The binder covers a helical surface of a DUF488 family protein from Alcaligenaceae, where hydrophobic side chains lie among polar and charged ones. It is a nanobody, numbered here sequentially along its chain and not by an antibody scheme. Every structure and binding outcome below is computed, and none has been measured.

The target sequence: MVGRVFLDRIQNAIHHPAVDHPRVLTDRLWPRGLRKEALGDIQWYKEASPSTELRKVFHAGELDVPAFQIAYTKQLLSEASCLDPLLTLLNNGDITLLTATKDASTSYLSVLKAVLLDRATHRHNVKAP

The starting nanobody: QVQLVESGGGLVQAGDSLRLSCAASGRTSSSDVMAWFRQAPGKEREFVAAIIIIIGSTYYADSVRGRFTISKDNAKNTVNLRMNSLKSEDTAIYYCAAARLLRVLTPGSASAYDYWGQGTQVTVSS

The two are predicted to dock like this:
Amino acid sequence: MVGRVFLDRIQNAIHHPAVDHPRVLTDRLWPRGLRKEALGDIQWYKEASPSTELRKVFHAGELDVPAFQIAYTKQLLSEASCLDPLLTLLNNGDITLLTATKDASTSYLSVLKAVLLDRATHRHNVKAP
Amino acid sequence: QVQLVESGGGLVQAGDSLRLSCAASGRTSSSDVMAWFRQAPGKEREFVAAIIIIIGSTYYADSVRGRFTISKDNAKNTVNLRMNSLKSEDTAIYYCAAARLLRVLTPGSASAYDYWGQGTQVTVSS
Repeated sequence: MVGRVFLDRIQNAIHHPAVDHPRVLTDRLWPRGLRKEALGDIQWYKEASPSTELRKVFHAGELDVPAFQIAYTKQLLSEASCLDPLLTLLNNGDITLLTATKDASTSYLSVLKAVLLDRATHRHNVKAP
Repeated sequence: QVQLVESGGGLVQAGDSLRLSCAASGRTSSSDVMAWFRQAPGKEREFVAAIIIIIGSTYYADSVRGRFTISKDNAKNTVNLRMNSLKSEDTAIYYCAAARLLRVLTPGSASAYDYWGQGTQVTVSS
């Protein structure tokens, strides 16, 4: 059965021992000040994160949060194969997605979580006439 | 082919609340955008609210922000519009509309929506 998706900060996760499910850092850029040895069994998978172009436009103030969310959702829908490694993990149980962003639950991870869960549990694409 | 059916319209007093529902059937998708528009007599159809189904994000016209709430009920495949603090200016036929997200540039543009319901009348007397 499809697992649950938890969201957290990488800074919190590196101070906790390994859990009984995968933990995946999904940021495109390596977090400042983090050593690779600190990951332990945390995996790094950046292919599903917001694109470089989208990040640049958002940080330049050219997109507000709603427009960013629409654009990122469109990215995930059009590049669906980028989700496959995360979907494989999610189909085998719970997963935790990690970001260096201060508030993981209000970051891009909330969009990624919603799309992952939709893809993993969605029935309409399989049964559409 | 998506069919949209609105319900919940009626005659109410200024200051009252009312809840509209839009039932969607046919080839629906979590990648749809659902919206409410309204048209008062002698006026152009105007945007009221939208929701992006897959992520739950909502958008509102300035004239209704803080008074109206759009929400989805995935179990019933419905989208609701709760309207609080109604004013006589809210009197209109309210239409449910649907579009595919990939075709939407702005949720407030009526031309983005391919499917429309028949409308339900809301009349606010005072």

At the outset, the binder's CDR2 lies across target P66, Q69, I70, A114, V115 and D118, its CDR3 meets I70, T73 and K74, and its CDR1 reaches D118 and P129. Each trial mutates the binder and is compared with the parent, the best design up to that point.

Does T28S in CDR1 damage predicted binding to the target? It doesn't; modelled binding is stable. Neither threonine nor serine keeps a lasting contact with the target. The hydrogen bond from binder S30 to target D118 disappears, at no evident cost here. The parent stays.

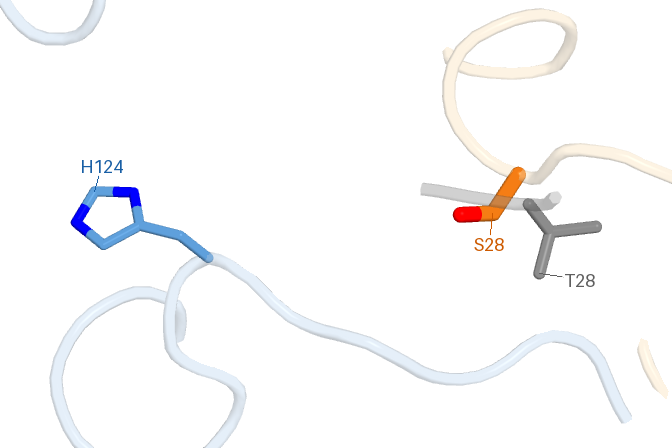
T28S near target H124, with the old side chain gray, the new one orange and target residues blue. Here and below, any dashes link polar atoms that lie close in one sampled model; the text counts only contacts that most of the models share.

Good or bad for predicted binding: L105K in CDR3? Good, in the model. Leucine only grazes target K74, and lysine brushes A67, I70 and K74. Such faint contacts don't explain the gain, though a polar side chain may suit this fringe position better than a greasy one. The mutation is carried forward.

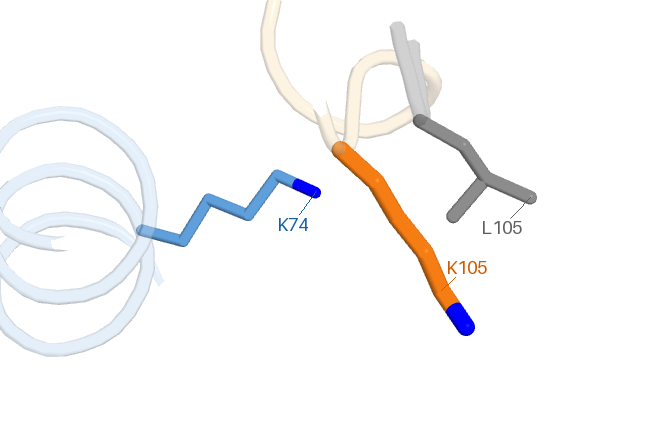
L105K beside target K74.

Does V104R in CDR3 cost us anything in predicted binding? Yes, the computed loss is large. Valine makes a backbone hydrogen bond to target K74, while the arginine variant has no reliable placement on the target. A long, positive side chain may be unwelcome beside that lysine, but the uncertain structure cannot confirm it.

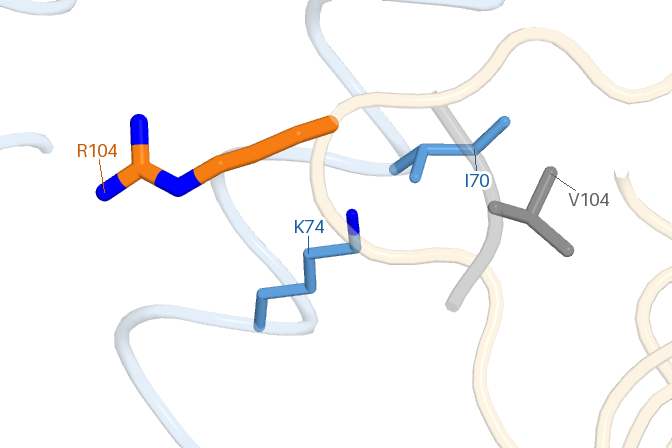
V104R by target I70 and K74, with the variant laid onto the parent's pose.

Is predicted binding worse or better with L101F in CDR3? Much worse, by the model. Leucine rests against target I70 and T73; with phenylalanine, the complex cannot be modelled with confidence. A rigid ring is perhaps too bulky for this spot on the helix.

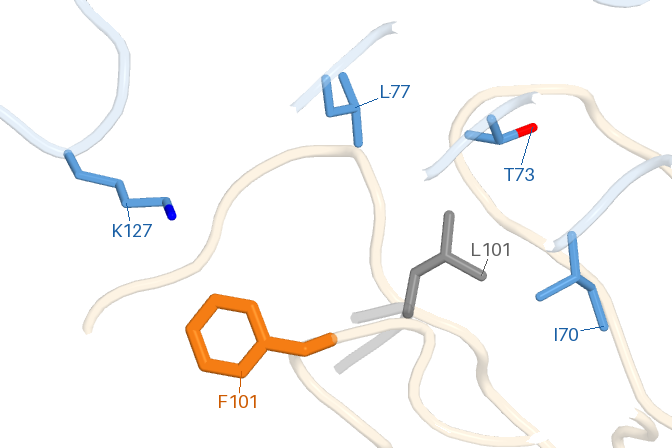
L101F with target I70, T73, L77 and K127.

Do I55M in CDR2 and L102G in CDR3 together damage predicted binding? They do; modelled binding suffers badly. Isoleucine 55 sits against target V111 and A114, whereas methionine trades A114 for T73. Glycine, lacking a side chain, hardly reaches the target K74 that leucine leans on. Binder S57 also loses its hydrogen bond to target Q69. Either mutation, or both, could be responsible.

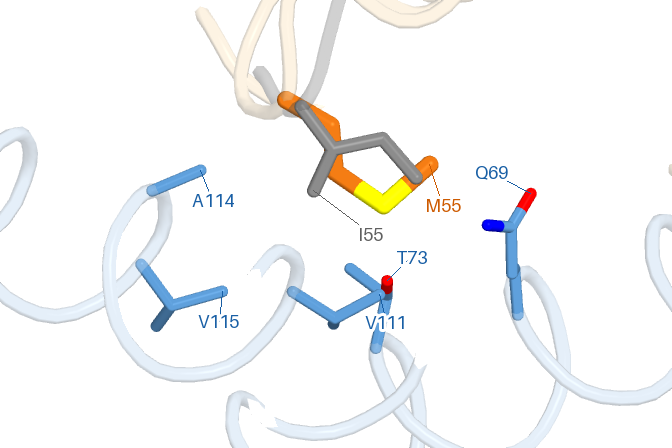
I55M among target Q69, T73, V111, A114 and V115.

Good or bad for predicted binding: S29Y in CDR1 with V104L in CDR3? Neither, as computed. Tyrosine gives up serine's contact with target P129, while leucine keeps valine's hydrogen bond to target K74. That bond uses the binder's backbone, which may explain why a modestly larger side chain fits. The parent is unchanged.

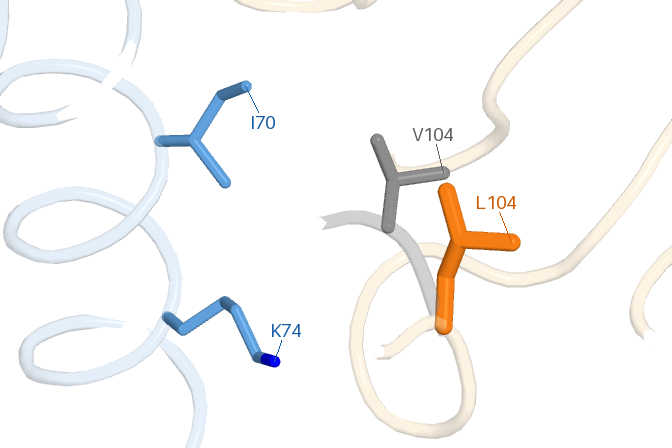
V104L beside target I70 and K74.

Do Y59V in CDR2 and L101I in CDR3 cost us anything in predicted binding? No, the model shows a gain. Valine keeps tyrosine's contact with target P66 but cannot make its hydrogen bond to Q69, and binder I55 now settles against Q69. Isoleucine 101 meets target I70 and T73, just as leucine does. The fit may be snugger, but neither mutation can be credited alone. Both enter the new parent.

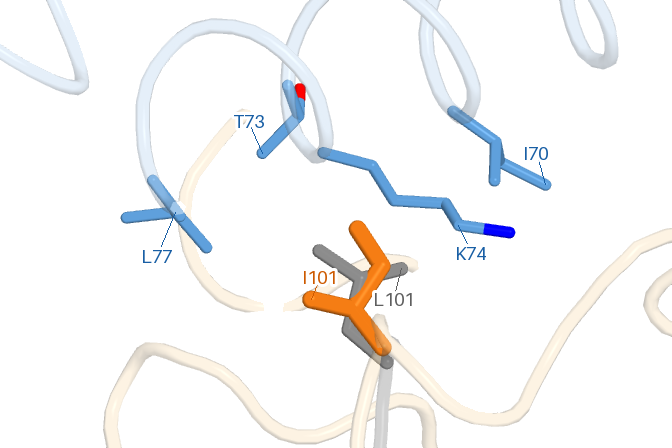
L101I with target I70, T73, K74 and L77.

Is predicted binding worse or better with I101T and L102M, both in CDR3? Worse, in the model. Threonine loses isoleucine's hold on target I70 and only skims T73, K74 and L77. Methionine keeps leucine's contact with target K74 and adds L77. The smaller, more polar residue at 101 is a plausible cause, although the pair leaves that unproven.

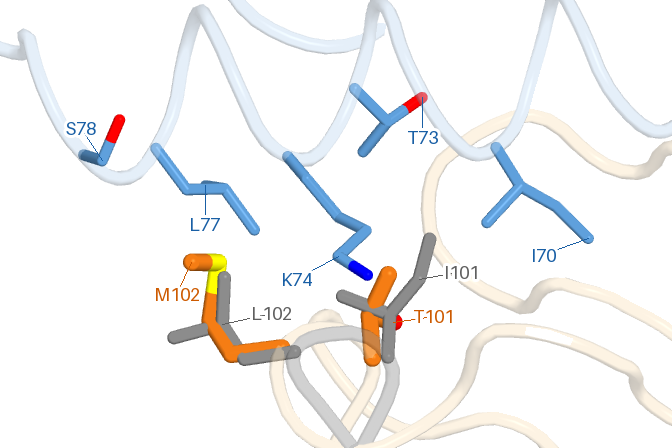
I101T and L102M facing target I70, T73, K74, L77 and S78.

Does L102F on its own damage predicted binding? It doesn't; modelled binding improves. Leucine lies against target K74, and phenylalanine spans both K74 and L77. The broad ring probably covers the lysine's hydrocarbon stem along with the leucine one helical turn away, burying more nonpolar surface. This design becomes the parent.

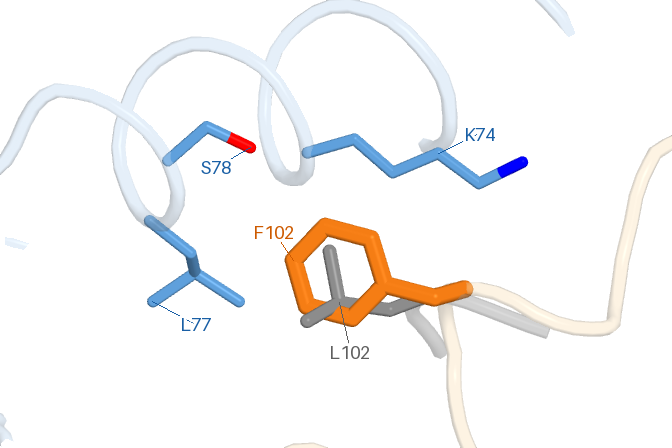
L102F near target K74, L77 and S78.

Good or bad for predicted binding: S30Y in CDR1 with V104T in CDR3? Very bad, as computed. Tyrosine loses serine's hydrogen bond to target D118 and finds no lasting partner. Threonine retains the backbone bond to target K74 but puts a hydroxyl where valine has a methyl group. The D118 bond vanishes harmlessly with T28S, so tyrosine's bulk or threonine's polarity may matter more.

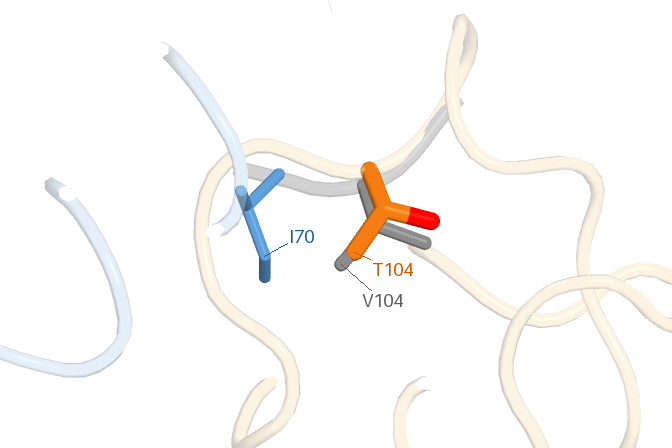
V104T beside target I70.

Does G108N in CDR3 cost us anything in predicted binding? No cost; modelled binding holds. Neither glycine nor asparagine engages the target consistently, and the loop seems to have room for a side chain here. With nothing gained, the parent keeps its glycine.

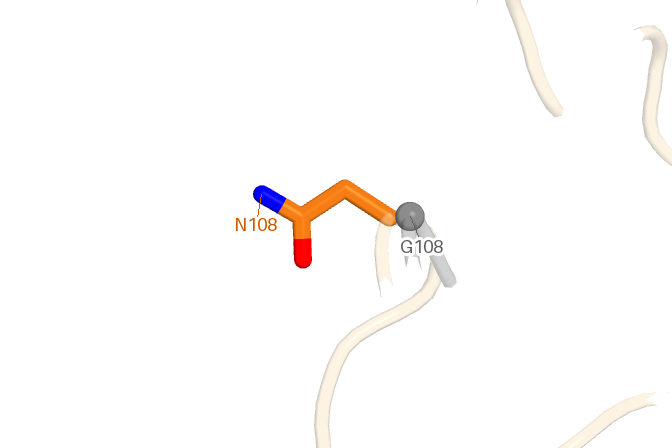
G108N, with no target residue close enough to be drawn.

Is predicted binding worse or better with I55W in CDR2? The model makes it far worse. Isoleucine nestles against target Q69, V111 and A114. Tryptophan keeps Q69 and V111 but exchanges A114 for T73, as methionine does. This suggests that a compact, branched side chain fits between the helices better than a longer or bulkier one.

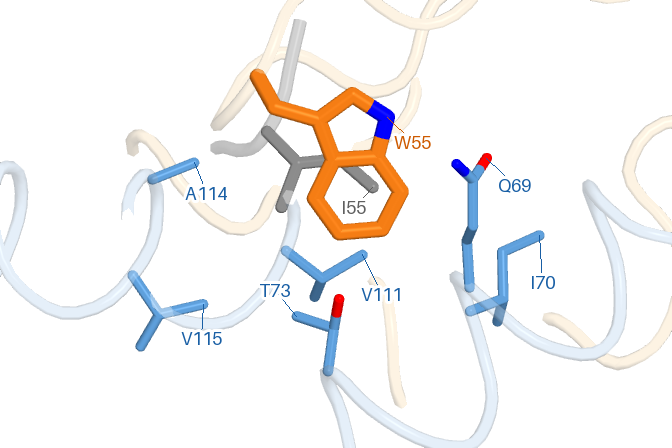
I55W among target Q69, I70, T73, V111, A114 and V115.

Does K105T in CDR3 damage predicted binding? It doesn't; computed binding is steady. Threonine brushes target A67, I70 and K74 as lightly as lysine does. The earlier gain at this position therefore seems to owe more to replacing leucine with something polar than to positive charge. The parent retains lysine.

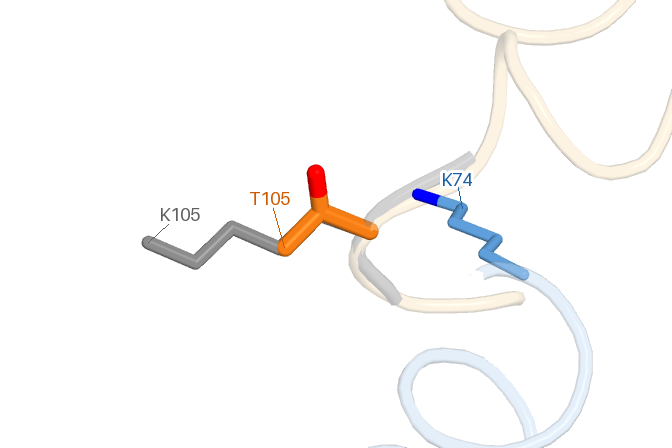
K105T beside target K74.

Good or bad for predicted binding: I52F in CDR2 with F102W in CDR3? Bad, by a wide computed margin. The binder takes a different pose, in which residue 52 leaves target I70 for Q43 and residue 102 leaves K74 and L77 for D20. Enlarging both side chains may overcrowd the original interface, but their effects cannot be separated.

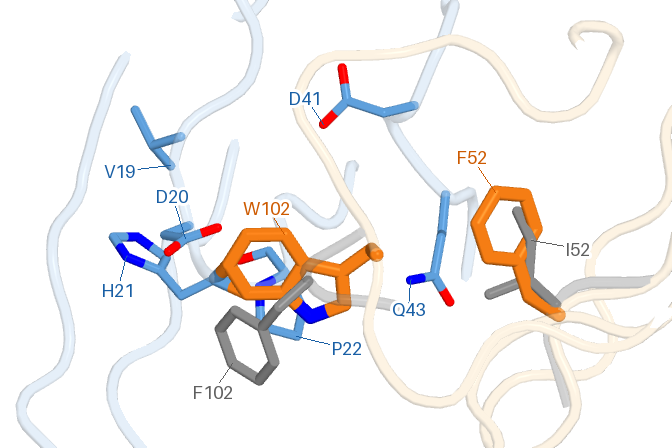
I52F and F102W near target V19, D20, H21, P22, D41 and Q43, with the parent laid onto the new pose.

Does S30T in CDR1 cost us anything in predicted binding? No; it holds level in the model. Threonine preserves serine's hydroxyl and its hydrogen bond to target D118, and also presses against that residue. The added contact brings no clear benefit, so serine stays.

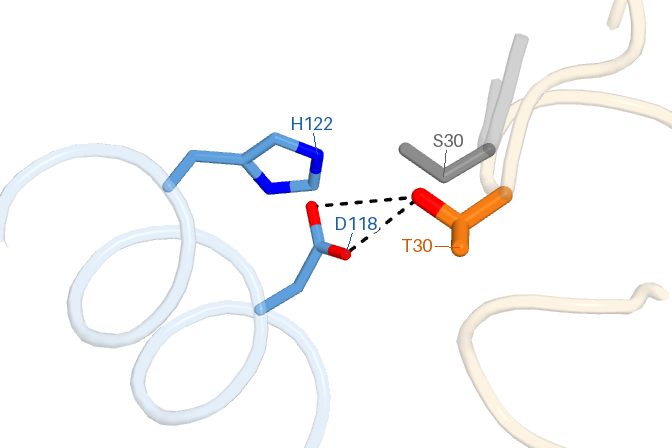
S30T with target D118 and H122.

Is predicted binding worse or better with F102D in CDR3? Worse, as modelled. Where the ring covers target K74 and L77, aspartate makes only glancing contact with K74. Binder I101 picks up K74, and binder S30 loses its bond to target D118. An acid beside a lysine looks attractive, but nonpolar coverage appears to count for more here.

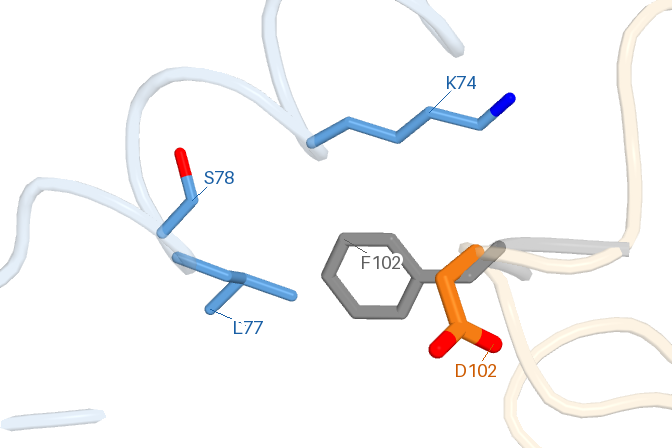
F102D near target K74, L77 and S78.

Do S30D in CDR1 and I54P in CDR2 damage predicted binding? They do; modelled binding suffers severely. Aspartate loses serine's hydrogen bond to target D118, whose like charge may repel it. Proline gives up isoleucine's close fit against target V115 and D118, merely grazing A114, D118 and H124, and could also distort the loop. Binder I101 slips off target I70 as well. The blame cannot be divided, and the parent stands.

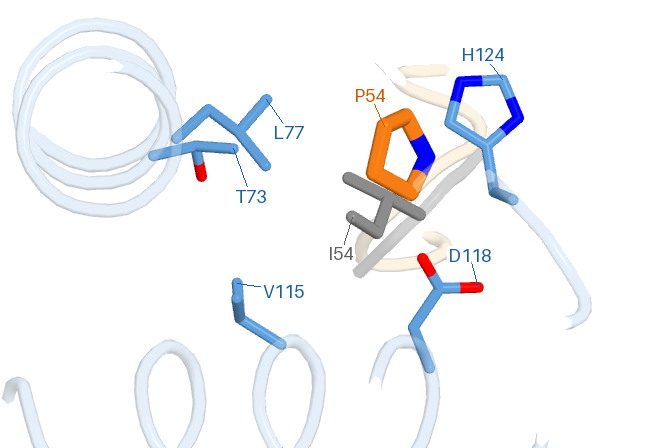
I54P with target T73, L77, V115, D118 and H124.

The best design overall carries Y59V, L101I, L102F and L105K. Its interface is modelled with confidence, and it is predicted to bind far better than the starting nanobody.

Its sequence: QVQLVESGGGLVQAGDSLRLSCAASGRTSSSDVMAWFRQAPGKEREFVAAIIIIIGSTVYADSVRGRFTISKDNAKNTVNLRMNSLKSEDTAIYYCAAARIFRVKTPGSASAYDYWGQGTQVTVSS

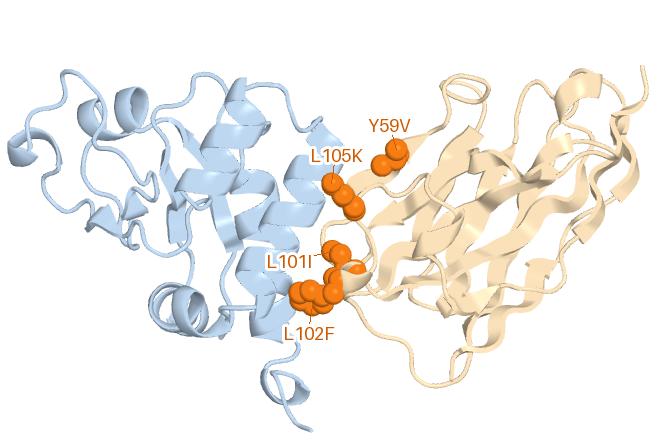
The final complex, with the target pale blue, the binder pale orange and the side chains that differ from the start as orange spheres.

For this target, the predictions favor closely fitted hydrophobic side chains in CDR2 and CDR3. Binder 101 suits isoleucine or leucine against target I70 and T73, and 102 does best with phenylalanine across K74 and L77. Binder 55 favors isoleucine against target Q69, V111 and A114. Valine or leucine serves at 104, whose backbone bonds to target K74, and a polar residue is preferred at 105.

Around this core, the best model keeps binder I52 and P107 on target I70, I54 on V115 and D118, and V59 on P66. Binder S57 hydrogen-bonds to target Q69, and serine or threonine at 30 can do the same with D118. Binder positions 28 and 108 tolerate the small polar replacements tried.

The predictions argue against tryptophan at 55, phenylalanine at 101, aspartate at 102 and arginine at 104. Methionine at 55, threonine at 101 or 104, glycine, methionine or tryptophan at 102, phenylalanine at 52, proline at 54, and tyrosine or aspartate at 30 appear only in unfavorable pairs, so the case against each is less certain.